User: What is the target?

Reply: It is a YgjP-like metallopeptidase domain-containing protein from Campylobacterota, possibly just one domain of it.

User: Here is the target sequence: MNGILPQYTHIVKPALRHTYLSFDETGNLIIKSPGVSQRYIEQLLLKKANWISRSRKKILQKKGKAPDFAEVSELYYKGVSYPLKMISHKKQRTELCFEEEVFFLFSNRYDTSLFQKHIDRFYKKEAEIYLPKLVERYAQQMLLFPREIRFRKTKRQWGSCSGKNMLSFNTMLMKLPEDVIEYVVVHELAHIRYKHHRKDFWKLVESHMPGYKECIKELHSYTT

And the starting 64-residue minibinder: SSDKVKSLEIHSFKVKRSDGDEKEYFPLQINFESGEVIVLSFDNRKEVEDAYELVKKLSGLILN

Here is the predicted structure of the unmutated complex.
Amino acid sequence: MNGILPQYTHIVKPALRHTYLSFDETGNLIIKSPGVSQRYIEQLLLKKANWISRSRKKILQKKGKAPDFAEVSELYYKGVSYPLKMISHKKQRTELCFEEEVFFLFSNRYDTSLFQKHIDRFYKKEAEIYLPKLVERYAQQMLLFPREIRFRKTKRQWGSCSGKNMLSFNTMLMKLPEDVIEYVVVHELAHIRYKHHRKDFWKLVESHMPGYKECIKELHSYTT
Amino acid sequence: SSDKVKSLEIHSFKVKRSDGDEKEYFPLQINFESGEVIVLSFDNRKEVEDAYELVKKLSGLILN
Repeated sequence: MNGILPQYTHIVKPALRHTYLSFDETGNLIIKSPGVSQRYIEQLLLKKANWISRSRKKILQKKGKAPDFAEVSELYYKGVSYPLKMISHKKQRTELCFEEEVFFLFSNRYDTSLFQKHIDRFYKKEAEIYLPKLVERYAQQMLLFPREIRFRKTKRQWGSCSGKNMLSFNTMLMKLPEDVIEYVVVHELAHIRYKHHRKDFWKLVESHMPGYKECIKELHSYTT
Repeated sequence: SSDKVKSLEIHSFKVKRSDGDEKEYFPLQINFESGEVIVLSFDNRKEVEDAYELVKKLSGLILN
């Protein structure tokens, strides 16, 4: 049963009506189901084997995954993948810098949680410099002005617009190509006019970004 | 230009940074009868209000 089947995490949620297959960002299979037999799960996995294989490959091919800090690591910045090199130093302070198209992480210890914190801070600082300029430019062009913009790291969204026209941008936007970042900005500004995704919304987006469909496709090749 | 100002609107929006720093911008939108639109951005409320009154005075626009 276990030697032929893909490895998986099984989560039983008795209130579910259906069995759901999904993947985490590292390609691990997650099964959420009601109380069903292990035989049912095994038969489902065999039936869906081709879908599982294709889906895992797509997830492993996504750009901008969090680094594992092993021998070869990389970080995306404005659509380009750059090497992440970890360098031992004697200072107690961990530092991340971007020089000569390389990210250098200086530390006196191996602590992946600490490393990720510095990476998150880099993206946040870059977002807080880059995105306000972009929002101001497109707000003026579109004549759509938010009440407020904020920056935060989130797991599921690149941006959002509240009913009161408060925009929130994921700091991980700085991984994306510049034109894709611009698309996300235009998308959230367009929500000032339309709180939906019907044809009027997309006509507005297209009028300011004719190539928006290619931006959507590119956006989907990245993980938050 | 000889184009007449149709209307004026002051907008405001805030940029909130994660360290609690907050900056507010005040775009002044100037709509002309021709359909042309000009936006001037300010980072001080007093300055945008002064600009609003100046444009109003120079254009002869009466706003209630």

Where do they meet?

Reply: The site combines the target's Glu148–Phe151 strand, the Leu143–Arg147 loop and helical residues from Lys124 to Gln140. The binder's first strand pairs with the target through backbone hydrogen bonds from Lys14 and Lys16, while its Val15 rests against target Pro132, Ile149 and Phe151. All structures and outcomes here are computed, with no affinity measured.

User: Each step swaps binder residues in the reference, the best design so far. What comes of Lys16 to Glu with Arg17 to Leu?

Reply: Computed binding goes down. Lys16 forms a salt bridge with target Glu148, and Arg17, in the following loop, hydrogen-bonds to the backbone of target Glu128. Glutamate may repel Glu148, and leucine's side chain cannot hydrogen-bond, but the variant has no reliable pose to confirm either explanation.

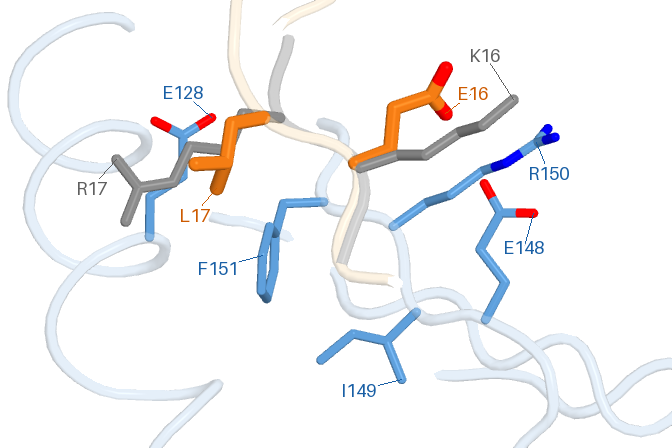
Lys16 to Glu and Arg17 to Leu near target Glu128, Glu148 and Arg150, with old side chains gray, new ones orange and target residues blue. The close-ups each come from a single predicted structure, whose polar contacts are dashed; the text counts only contacts that most of the models share.

User: What about Phe13 to Leu, in the first strand, with Arg17 to Ile?

Reply: Predicted affinity is about the same. Phe13 lies against target Pro146 and Arg147, and leucine keeps that position hydrophobic, though the new contacts are uncertain.

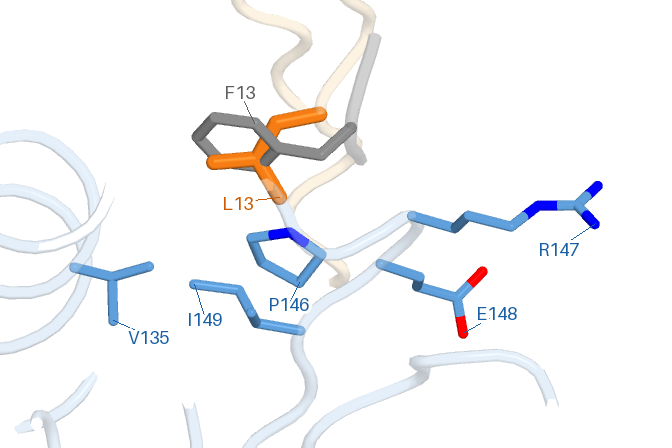
Phe13 to Leu beside target Val135 and Pro146 through Ile149.

User: And Arg17 to Ser, with Glu36 to Lys and Val39 to Leu in the third strand?

Reply: This underperforms in silico. Glu36 has no steady target contact, whereas Val39 touches target Gln140 and Phe145. Leucine might crowd that spot, or serine be too short for Glu128; without a trustworthy pose, both are guesses.

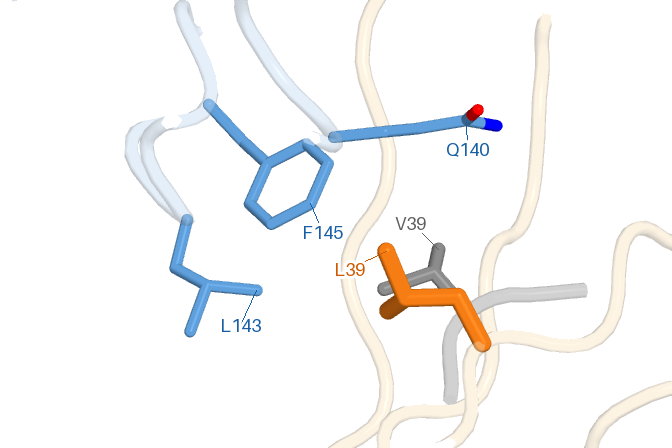
Val39 to Leu near target Gln140, Leu143 and Phe145.

User: His11 to Asn, Phe13 to Met and Arg17 to Gly?

Reply: The modelled interface deteriorates, and the binder's placement is unclear. The first strand gives up the rings that meet target Phe145, Pro146 and Arg147, while glycine may loosen the loop.

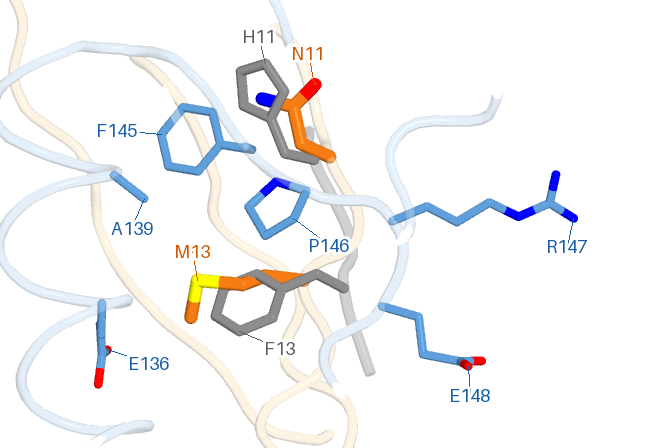
Phe13 to Met and His11 to Asn, overlaid on the reference pose near target Phe145, Pro146 and Arg147.

User: How does His11 to Thr with Ser18 to Arg fare?

Reply: Predicted affinity is lower, with no dependable pose. In the loop, Ser18 touches target Lys124 and hydrogen-bonds to Glu128 through both backbone and hydroxyl. Arginine may fit poorly there, though losing His11's ring against target Phe145 could also matter.

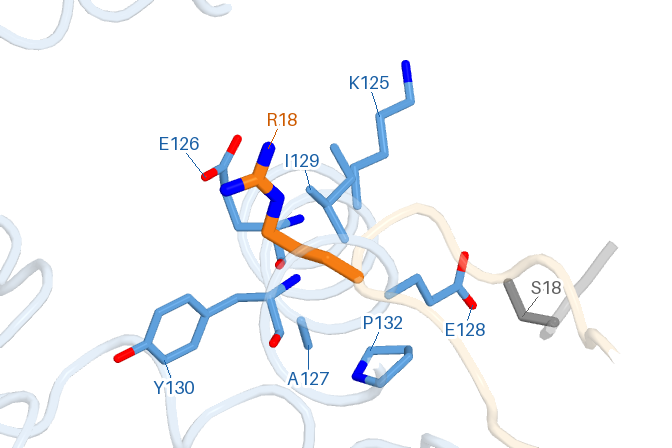
Ser18 to Arg, overlaid on the reference pose near target Glu128 and Pro132.

User: Ser12 to Trp and Lys14 to Phe, both in the first strand?

Reply: Computed binding drops. Ser12 only grazes target Pro146 and Arg147, while Lys14 lies against Glu148 and bonds to the backbone of Arg147 and Ile149. Large aromatics might disturb this pairing, but their placement is unresolved.

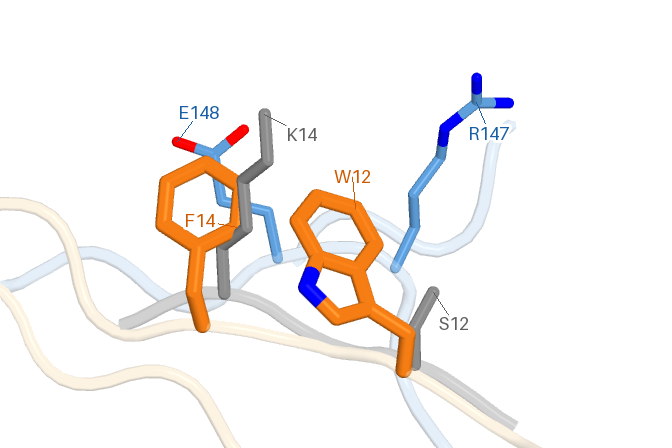
Lys14 to Phe and Ser12 to Trp beside target Arg147 and Glu148.

User: What happens with Lys14 to His and Arg17 to Leu?

Reply: The variant performs much like the reference in silico. His14 keeps lysine's backbone bonds and contact with target Glu148. Leu17 still touches target Glu128 without the hydrogen bond, suggesting that bond is dispensable and making Glu16 the likelier problem in the first step.

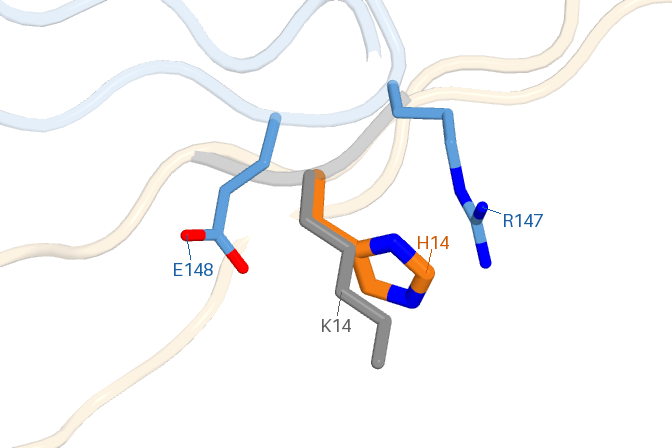
Lys14 to His beside target Arg147 and Glu148.

User: His11 to Gln, Lys14 to Arg and Arg17 to Asn?

Reply: Computed binding goes down, and the new contacts cannot be trusted. Arginine preserves the positive charge beside target Glu148, so suspicion falls more on losing His11's ring against Phase-adjacent packing at Phe145 or shortening residue 17, though no swap is isolated.

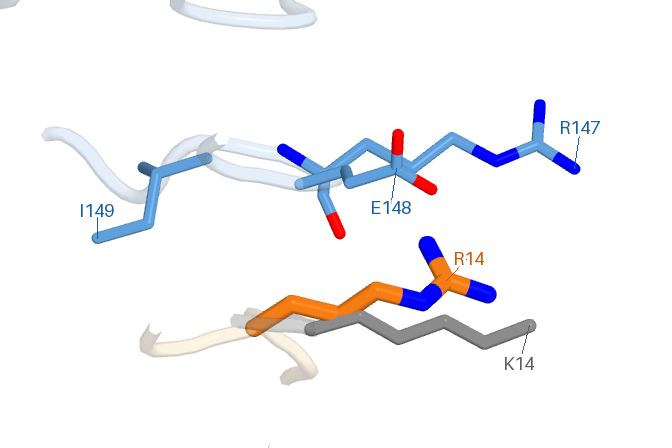
Lys14 to Arg, overlaid on the reference pose beside target Arg147, Glu148 and Ile149.

User: Arg17 to Ile, Phe26 to Ile in the second strand, and Asp43 to Glu in a loop?

Reply: The modelled interface holds about level. Ile17 touches target Glu128 without hydrogen-bonding, and positions 26 and 43 make no steady contact before or after. Binder Phe13 picks up target Val135, and binder Ser41 bonds to Gln140, with no net benefit.

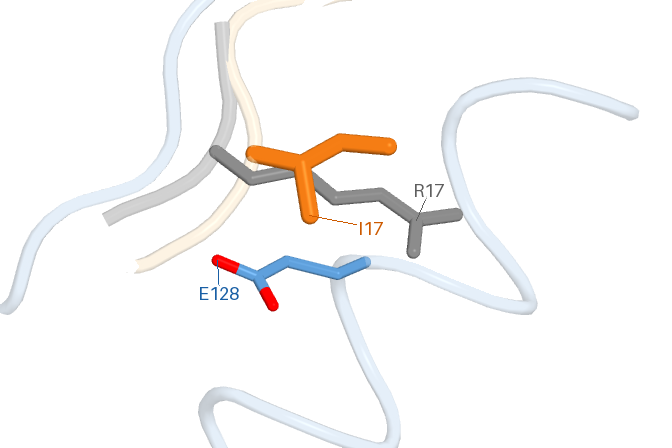
Arg17 to Ile beside target Glu128.

User: Arg17 to Lys, with Pro27 to Phe in the second strand?

Reply: Predicted affinity is far higher, and this becomes the reference. Pro27 touches only target Phe145, whereas Phe27 also covers Glu136 and Gln140. Lys17 stays against target Glu128 without the hydrogen bond. Binder Phe13 and Tyr25 gain target Val135 and Pro132 respectively, while binder Ser41 loses its bond to Glu136. The ring probably fills space that proline leaves open, and phenylalanine suits a strand better, but lysine's share is untested.

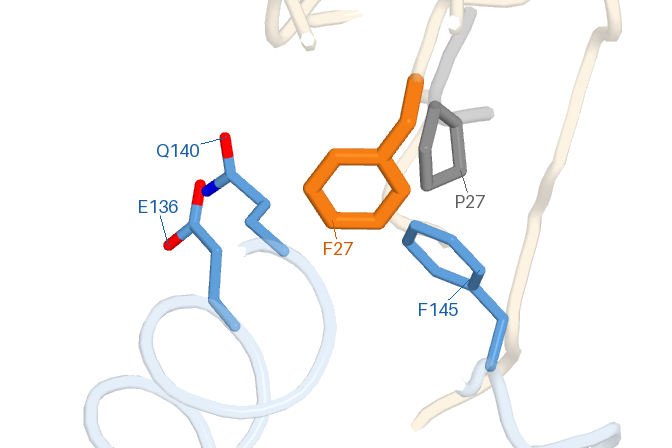
Pro27 to Phe beside target Glu136, Gln140 and Phe145.

User: Ser12 to Glu, Phe13 to Leu and, in the second strand, Tyr25 to Ile?

Reply: The modelled interface improves, so all three carry forward. Leu13 keeps target Pro146 and trades Val135, Glu136 and Arg147 for Glu148 and Ile149. Ile25 keeps target Glu136 but leaves Pro132, and position 12 remains peripheral. Binder Val39 touches Phe145, and binder Ser41 regains its bond to Glu136. Smaller side chains may let the sheet settle around Phe27.

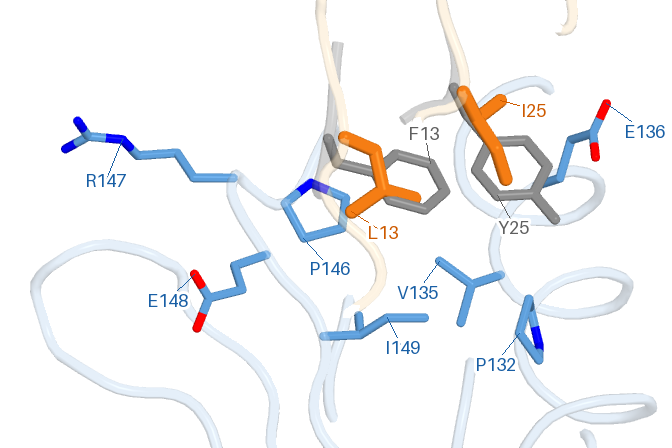
Phe13 to Leu and Tyr25 to Ile near target Pro132, Glu136, Pro146 and Ile149.

User: What about Ser18 to Leu with Phe27 to Ala?

Reply: Computed binding falls sharply, leaving no convincing pose. Leucine lacks the hydroxyl that bonds to target Glu128, and alanine is too small to span Glu136, Gln140 and Phe145. Either loss could be responsible.

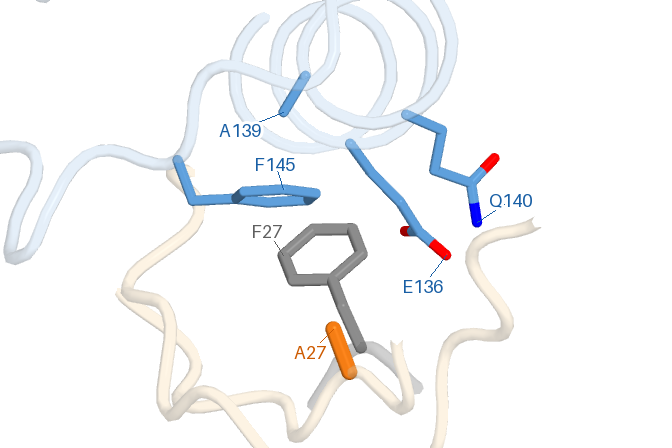
Phe27 to Ala, overlaid on the reference pose near target Glu136, Gln140 and Phe145.

User: Phe27 to Ser and Gln29 to Thr in the second strand, with Leu40 to Trp in the third?

Reply: This underperforms badly in silico, and its pose is doubtful. Gln29 only brushes target Phe145, as Leu40 does Gln140. Losing the Phe27 ring is the likeliest cause, although tryptophan's bulk could also strain the fold.

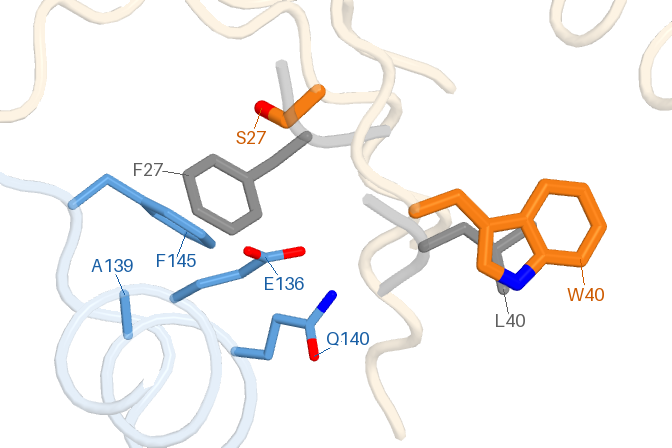
Phe27 to Ser and Leu40 to Trp, overlaid on the reference pose near target Glu136, Gln140 and Phe145.

User: Ser1 to Met at the N-terminus, with Phe32 to Leu in the second strand?

Reply: Computed binding goes up, making this the reference. Neither position steadily touches the target before or after, so the contacts do not explain the gain.

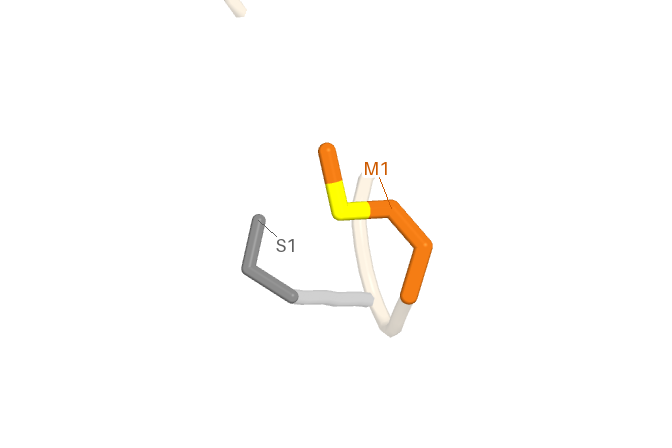
Ser1 to Met with the two binders superimposed and no target residue close enough to draw.

User: Leu13 to Phe, Lys16 to Asn and Ser18 to Tyr?

Reply: Predicted affinity is much lower. Phe13 exchanges target Glu148 for Val135 and Arg147. Asn16 keeps the strand pairing and hydrogen-bonds to Glu148, but has no charge. Tyr18 keeps the backbone bond to target Glu128 and loses the side-chain one. Binder Val39 and Ser41 also lose their packing against Phe145 and Glu136 respectively. Since Phe13 is tolerated in earlier references, the other swaps look more suspect.

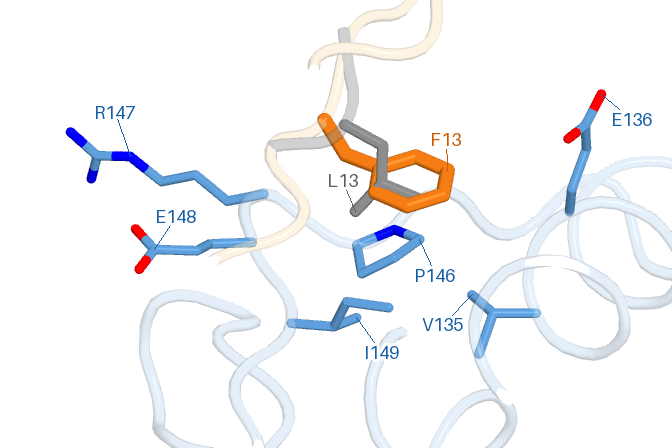
Leu13 to Phe near target Val135, Pro146, Arg147 and Ile149.

User: Asp3 to Ser and Asn44 to Thr in loops, with Val48 to Ala in the first helix?

Reply: Computed binding is essentially unchanged, and the reference stays. None of these positions holds a steady target contact in either design.

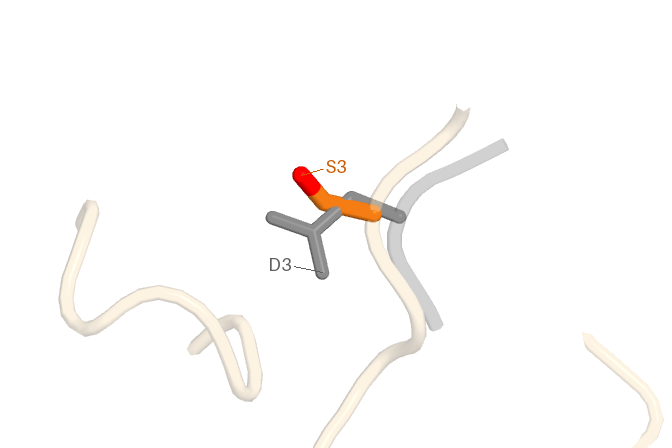
Asp3 to Ser, with no target residue near enough to draw.

User: Which design comes out best overall?

Reply: The one carrying Met1, Glu12, Leu13, Lys17, Ile25, Phe27 and Leu32. It far outperforms the start in silico, with a confidently modelled interface.

Its sequence is: MSDKVKSLEIHELKVKKSDGDEKEIFFLQINLESGEVIVLSFDNRKEVEDAYELVKKLSGLILN

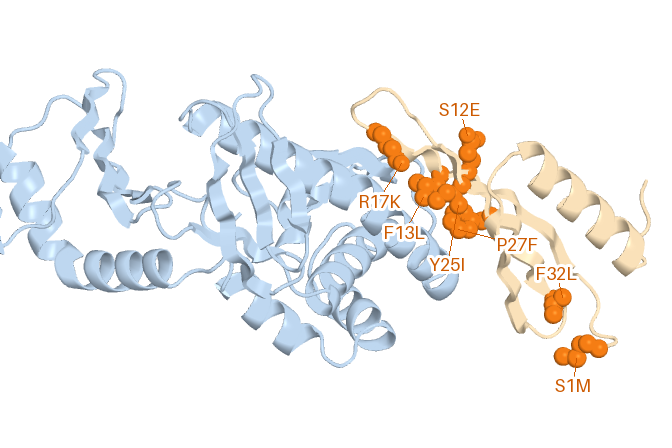
The whole final complex, with the target pale blue, the binder pale orange and side chains that differ from the start as orange spheres.

User: So what does this target want from a binder?

Reply: The predictions favor a strand paired to target Arg147 and Ile149 through the backbone of binder positions 14 and 16, with hydrophobic Leu13 and Val15 against Pro146, Ile149 and Phe151. They favor lysine at binder position 16 beside target Glu148, and a small hydroxyl at 18 for Glu128. Binder Phe27 covers target Glu136, Gln140 and Phe145, supported by His11, Ile25, Val37, Val39 and Ser41. Position 17 accepts arginine, lysine, leucine or isoleucine.

They argue against shrinking 27, enlarging 18, replacing His11, placing an acid at 16, putting large aromatics at both 12 and 14, or using a small polar residue or glycine at 17. Each warning is an inference, because those swaps all come in combination with others.